Student: What is the target, and where does the binder sit?

Tutor: It is a Ras family GTPase from Pithovirus LCPAC001. The minibinder sits on a largely hydrophobic patch of strands, bordered by loops and a helix.

Student: Here is the target sequence: MTSTHIFKLAIIGDGSTGKTTFIDKYLPSVSVFEKRYIATMGVRVHPIRFKTNKGDVIFICWDITGQKKFVELGQGYYINSDAALVFFDLSSKFTLDNTLYWQSKYSKVCKSTPVVLCGNKNDLKSQVDATNIDTGKFDGYCELSVKTGSNYKKPFLKVLKLLMGSDTEIITI

And the 65-residue starting binder: MKTVEDVLEDPEGVVEGLGKMTKEQKREFLEVLIDVMREVAKDDPERKRQVEKTAKRLFELLDAQ

Predicted starting complex, target first:
Amino acid sequence: MTSTHIFKLAIIGDGSTGKTTFIDKYLPSVSVFEKRYIATMGVRVHPIRFKTNKGDVIFICWDITGQKKFVELGQGYYINSDAALVFFDLSSKFTLDNTLYWQSKYSKVCKSTPVVLCGNKNDLKSQVDATNIDTGKFDGYCELSVKTGSNYKKPFLKVLKLLMGSDTEIITI
Amino acid sequence: MKTVEDVLEDPEGVVEGLGKMTKEQKREFLEVLIDVMREVAKDDPERKRQVEKTAKRLFELLDAQ
Repeated sequence: MTSTHIFKLAIIGDGSTGKTTFIDKYLPSVSVFEKRYIATMGVRVHPIRFKTNKGDVIFICWDITGQKKFVELGQGYYINSDAALVFFDLSSKFTLDNTLYWQSKYSKVCKSTPVVLCGNKNDLKSQVDATNIDTGKFDGYCELSVKTGSNYKKPFLKVLKLLMGSDTEIITI
Repeated sequence: MKTVEDVLEDPEGVVEGLGKMTKEQKREFLEVLIDVMREVAKDDPERKRQVEKTAKRLFELLDAQ
């Protein structure tokens, strides 16, 4: 039996960046798990399965609310994360500026784990020039569209390459 | 990184690794982990038995904290 790898993945960023919709809308086709909601902390937990050339992978995605008051109640949901996705919206410089806050909060708890920056491209005019985004605090950057589903697997592939090697590929559509 | 085998072989290490979480957060994490392991093992009767034994052990360890 091929080993199944289990990773805890933090999904963080401001509300209205599309992060929760992204998880709910484009990934259920590869997941057979029921989502769990932890109401007291504003956290949604969603296991997602991928098949790779290096075995099966399950990301236990912890979709952590973008409301700062809930984050201050407990940073325990970051503990033991293997990686994080930090979301912002390309139509909102405010959400981009806040990515440093989220990265800082995560990195205080989970040093030395990959953090990938994810820019959501909606149908509004972009207020952020992608060529001028300073990604120096992050281990990778990708753009996606929650509206169209463009590049929806790309954040997970970036994380997998950082965790399992640059030759890692997702096999299943 | 953990594999399913890592969890089955070292439940004490799994619970110890949750150290800074509250007991309620640890329970929620373990419930999700066990749901995942049950799905992975669903077609393997011996693995299913191992998962259920490990699940019982994990909650015993948590409750003892």

How are mutations judged?

Tutor: Every structure and outcome is computed, with no laboratory measurement. Each trial is compared with the parent sequence, the best design so far.

Student: The first trial changes binder Thr3 to Ala and Val32 to Tyr. Thr3 grazes target residues 3 to 5, while Val32, in the binder's third helix, packs against target Arg36, Val45 and Ile60.

Tutor: The modelled interface deteriorates, with no reliable placement of the binder. Tyrosine may be too bulky there, though either mutation could be responsible.

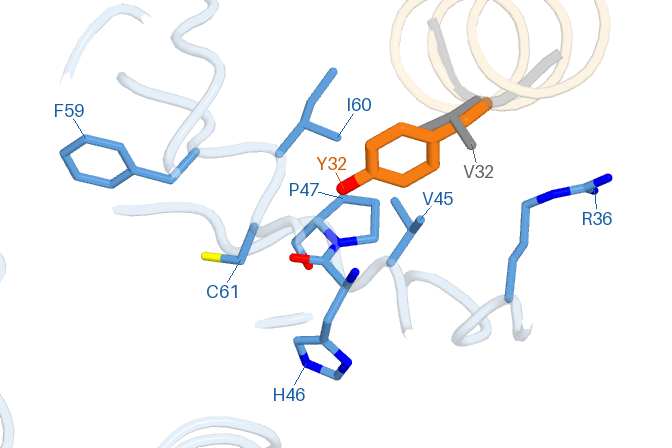
Val32 to Tyr, overlaid on the parent's pose near target Arg36, Val45 and Ile60, with the old side chain gray, the new orange and target residues blue. Dashes in these pictures mark polar contacts in a single prediction; the description keeps to bonds found in a majority of the models.

Student: What about Glu28 to Lys? That binder glutamate lies against target Ile38.

Tutor: It scores below the parent. Lysine only brushes target Ile38, Thr40 and Trp62, although binder Phe29 gains contact with target Lys8. Looser packing or the reversed charge may be the cost.

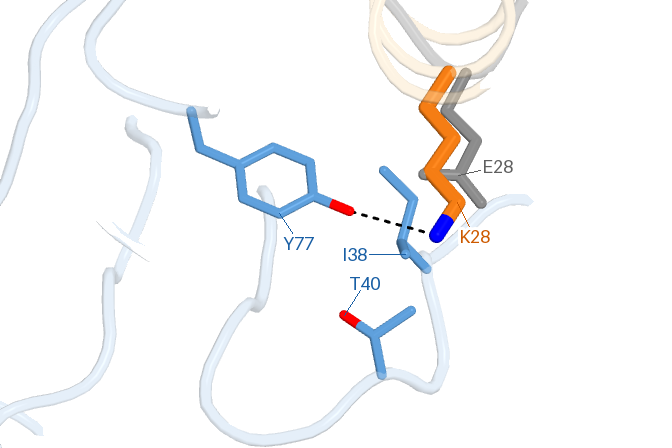
Glu28 to Lys, with target Ile38, Thr40 and Tyr77.

Student: And Val4 to Met? In the binder's first helix, Val4 packs against target Thr4 and Ile6 and shares a backbone hydrogen bond with Thr4.

Tutor: The prediction hardly moves, so the parent stays. The packing goes but the hydrogen bond survives, suggesting that the backbone matters more here.

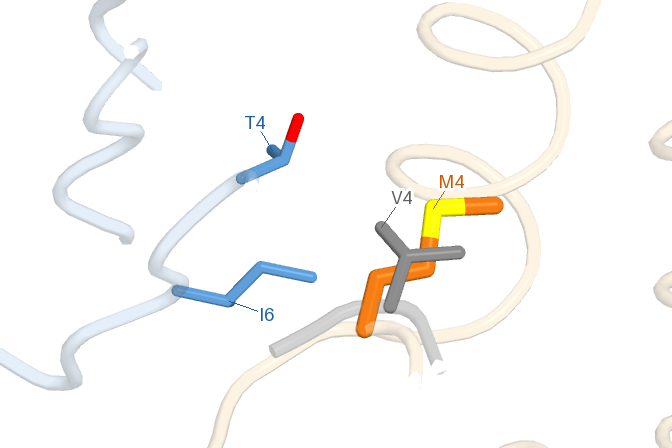
Val4 to Met, with target Thr4 and Ile6.

Student: Next are binder Val36 to Asn and Asp44 to Tyr. Val36 nestles among target Ile6, Phe33, Pro47 and Ile58. Asp44, in a loop, has no stable contact.

Tutor: The pair is computed to be strongly unfavorable, and no dependable pose emerges. I suspect the polar amide, whose hydrogen bonding would go unsatisfied in that greasy pocket, but it isn't tested alone.

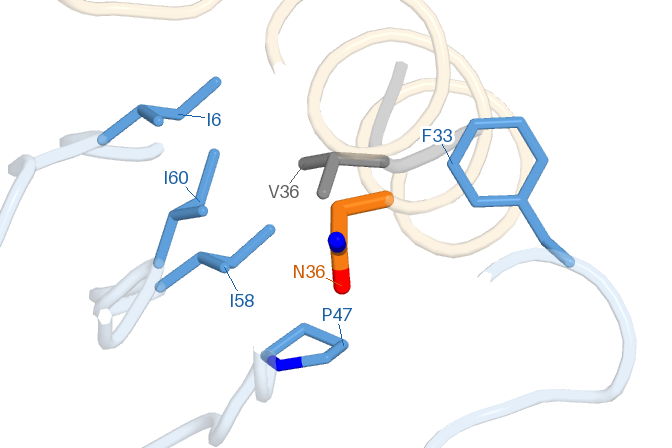
Val36 to Asn, with target Ile6, Phe33, Pro47, Ile58 and Ile60.

Student: How about binder Met1 to Gly and Gly17 to Glu? Met1 rests on target His5 and Phe7, and the backbone of Gly17, in the second helix, hydrogen-bonds to target Asn80.

Tutor: The modelled interface improves, and this becomes the parent sequence. Gly1 makes a backbone hydrogen bond to target Asp82, and Glu17 keeps the one to Asn80. The terminus may settle more easily without a side chain, though Glu17 could also contribute.

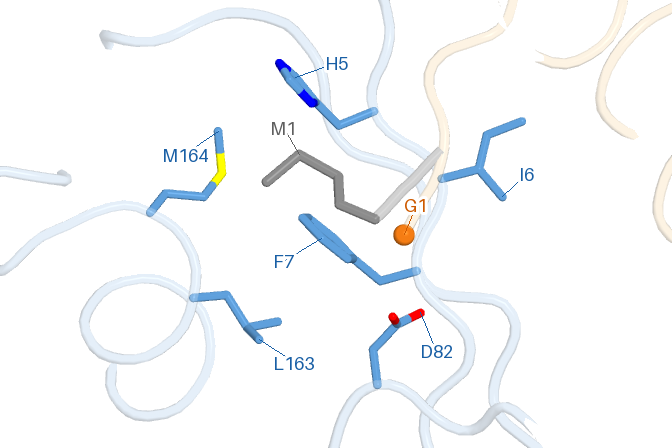
Met1 to Gly, with target His5, Phe7 and Asp82.

Student: Then binder Glu31 to Lys and Val36 to Thr? Glu31 forms a salt bridge with target Arg36, and Val36 fills its pocket, now also touching target Ile60.

Tutor: Together they are predicted to diminish binding sharply. Lys31 loses the bridge, Thr36 retains only target Ile58, and binder Glu39 leaves target Phe33. Threonine is shaped like valine, so its hydroxyl may be unwelcome, while lysine could be repelled by the arginine.

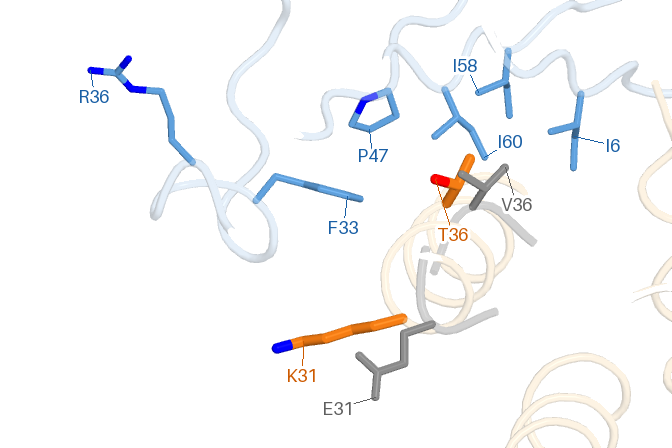
Val36 to Thr and Glu31 to Lys, with target Phe33, Arg36 and Ile58.

Student: What of binder Thr3 to Leu and Val4 to Leu? Thr3 packs on target Ser3 and His5, and Val4 both packs and hydrogen-bonds with target Thr4.

Tutor: That scores below the parent. Leu3 keeps only His5, and Leu4 only the backbone bond. Since methionine loses packing at position 4 harmlessly, position 3 is the likelier cause.

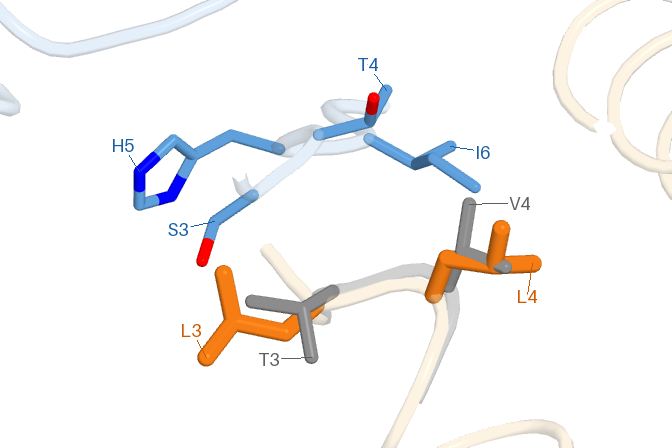
Thr3 to Leu and Val4 to Leu, with target Ser3, Thr4, His5 and Ile6.

Student: Now binder Leu18 to Phe and Glu28 to Ser. Leu18 skims target Asn80, while Glu28 touches target Ile38 and hydrogen-bonds to Tyr77.

Tutor: The combination is computed to be unfavorable. Phe18 merely grazes target Ile79 and Asn80, and Ser28 just brushes Trp62. Serine is probably too short to reach glutamate's partners.

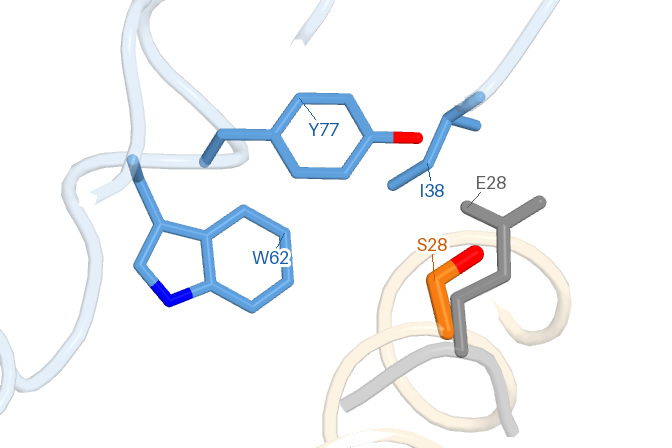
Glu28 to Ser, with target Ile38, Trp62 and Tyr77.

Student: And binder Gly1 to Phe with Thr3 to Trp? They currently contact target Asp82, and Ser3 and His5, respectively.

Tutor: The modelled interface deteriorates greatly, leaving the binder's position uncertain. Two large rings may crowd a terminus that runs close along the target's backbone.

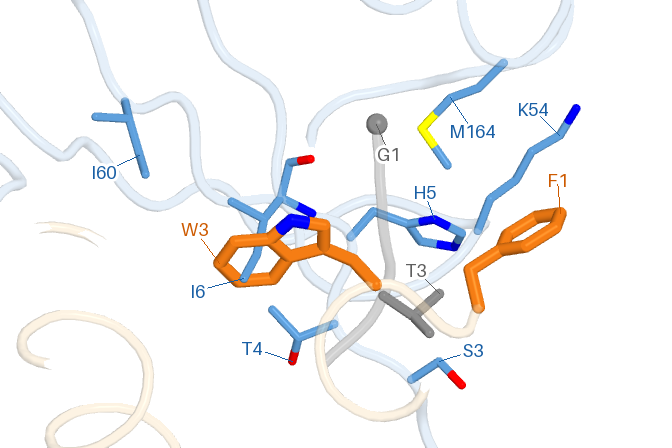
Gly1 to Phe and Thr3 to Trp, overlaid on the parent's pose near target Ser3, Thr4, His5 and Ile6.

Student: What about binder Gly1 to Met and Lys20 to Glu? Gly1 bonds to target Asp82, and loop residue Lys20 lightly touches target Ile79.

Tutor: This is predicted to diminish binding. Yet Met1 keeps the Asp82 bond and adds target Phe7, binder Val4 regains target Ile6, and Glu20 still skims Ile79. The contacts don't explain the drop.

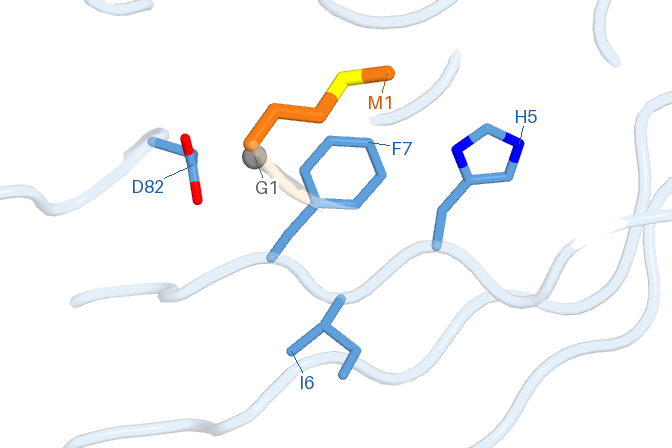
Gly1 to Met, with target His5, Ile6, Phe7 and Asp82.

Student: Next, binder Lys2 to Arg and Asp35 to Asn. Lys2 pairs backbone to backbone with target Ile6, and Asp35 forms a salt bridge with target Arg36.

Tutor: The pair is predicted to boost binding, and both mutations enter the parent sequence. Arg2 keeps the backbone bond, Asn35 only grazes target Glu34, and binder Glu17 loses its bond to Asn80. No new contact accounts for the gain, but the Asp35 bridge appears dispensable.

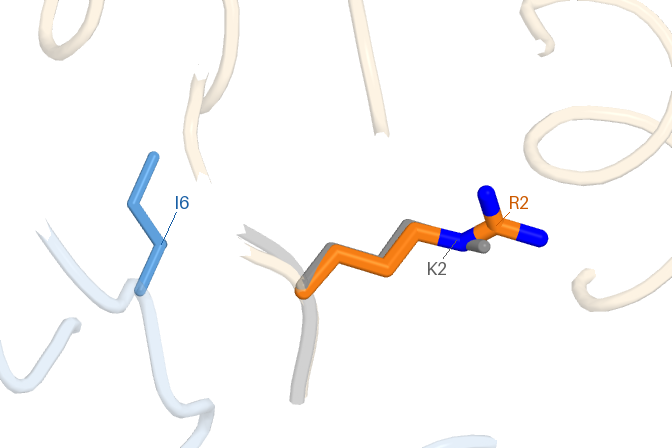
Lys2 to Arg, with target Ile6.

Student: How do binder Phe29 to Met and Glu31 to Ser fare? Phe29 lies against target Lys8 and Trp62, and Glu31 bridges to target Arg36.

Tutor: They score level with the parent, which stays. Met29 keeps both contacts, so a ring seems unnecessary. Ser31 gives up the bridge, perhaps offset as binder Val32 packs on Arg36 and Glu17 recovers its Asn80 bond.

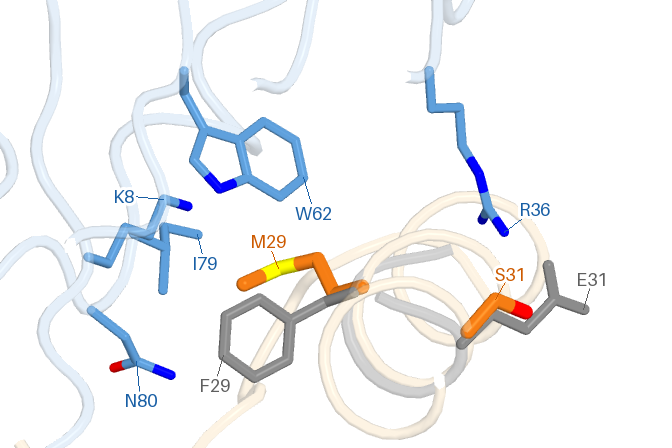
Phe29 to Met and Glu31 to Ser, with target Lys8, Arg36 and Trp62.

Student: And binder Glu28 to Phe, replacing the side chain against target Ile38?

Tutor: There is little computed change, and it isn't kept. The ring packs against target Tyr37, Val45, Trp62 and Tyr77 instead. That may compensate for losing glutamate, as the glancing contacts of lysine and serine apparently cannot.

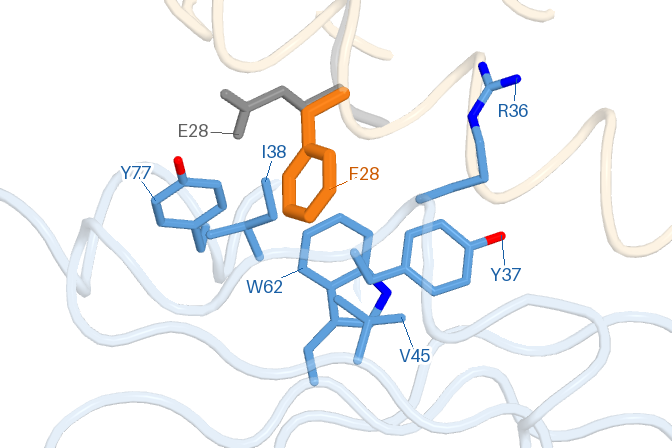
Glu28 to Phe, with target Tyr37, Ile38, Val45, Trp62 and Tyr77.

Student: What about binder Phe29 to Glu, at that spot against target Lys8 and Trp62?

Tutor: The modelled interface improves, so Glu29 joins the parent sequence. It preserves both packing contacts and adds a salt bridge to Lys8. That charge pairing, which neither phenylalanine nor methionine offers, is the likely benefit.

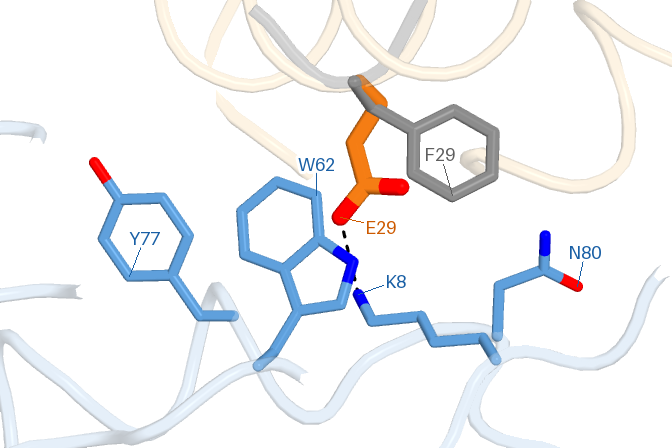
Phe29 to Glu, with target Lys8 and Trp62.

Student: Then binder Glu5 to Gln? This first-helix residue just brushes target Ser3.

Tutor: The effect is computed to be neutral, and the parent stands. Gln5 makes no lasting contact, so the position looks peripheral.

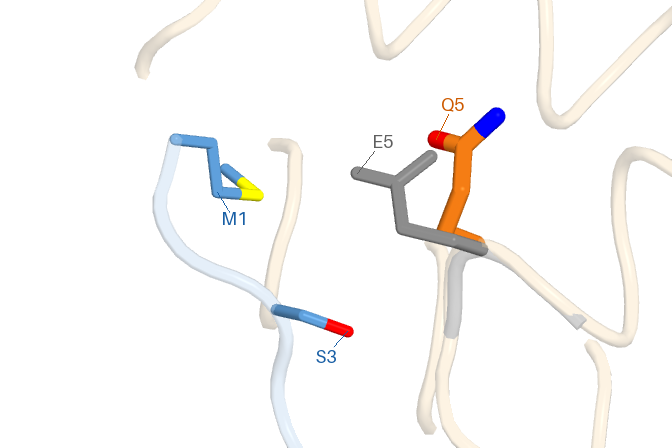
Glu5 to Gln, with target Met1 and Ser3.

Student: Now binder Glu29 to Trp and Val36 to Tyr. Glu29 holds target Lys8 and Trp62, and Val36 sits among target Phe33, Pro47, Ile58 and Ile60.

Tutor: This scores far below the parent, with no trustworthy pose. Tryptophan cannot form the salt bridge, and tyrosine probably overfills the pocket. Their shares can't be separated.

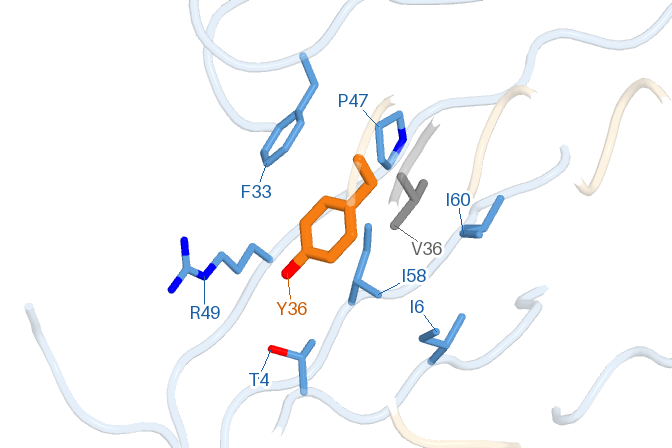
Val36 to Tyr, with target Ile6, Phe33, Pro47, Ile58 and Ile60.

Student: And binder Glu17 to Lys with Gln25 to His? Glu17 grazes target Ile79 and Asn80, and Gln25 packs against target Gly76 and Tyr77.

Tutor: Predicted binding is essentially unchanged, so neither is kept. Lys17 bonds to Asn80 through its backbone, and His25 retains only Tyr77. Binder Met21 and Glu39 gain target Asn80 and Val32 respectively, while binder Val32 loses Trp62. These shifts may cancel.

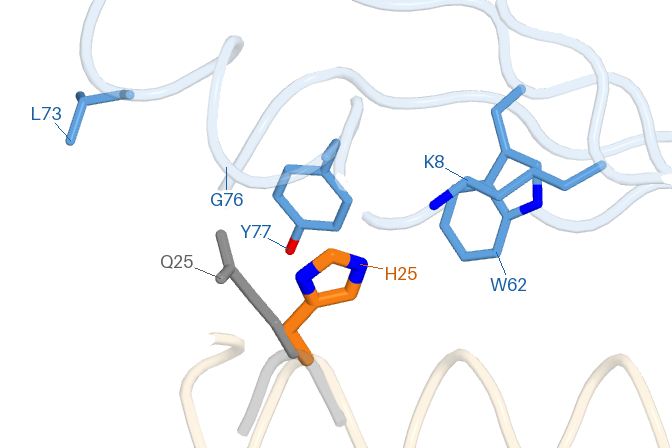
Gln25 to His, with target Gly76 and Tyr77.

Student: Which design is best overall?

Tutor: The one carrying Met1 to Gly, Lys2 to Arg, Gly17 to Glu, Phe29 to Glu and Asp35 to Asn. It scores far above the start, with a confidently predicted interface: GRTVEDVLEDPEGVVEELGKMTKEQKREELEVLINVMREVAKDDPERKRQVEKTAKRLFELLDAQ

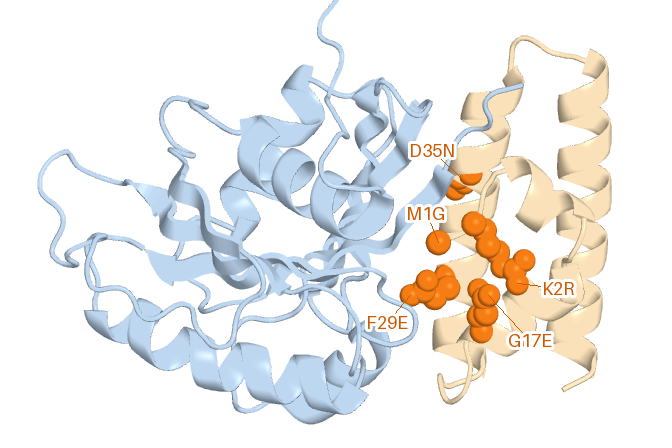
The final complex, with the target pale blue, the binder pale orange and the changed side chains as orange spheres.

Student: So what does this target want from a binder?

Tutor: The predictions favor a compact hydrophobic core on the third helix: binder Val32 against target Val45, Ile60 and Trp62, Leu33 against Ile6, and Val36 among Phe33, Pro47, Ile58 and Ile60. Beside it, the clearest single gain is binder Glu29 pairing with target Lys8. Position 28 suits glutamate or phenylalanine, and binder Glu31 meets target Arg36, though that bridge seems replaceable. The binder's N-terminus supplies backbone hydrogen bonds to target Thr4, Ile6 and Asp82, and does best with Gly1 and Thr3.

They disfavor lysine at binder position 28 and, judging only from paired mutations, serine there, polar or bulky residues at 36, tyrosine at 32, and large side chains at 1 and 3.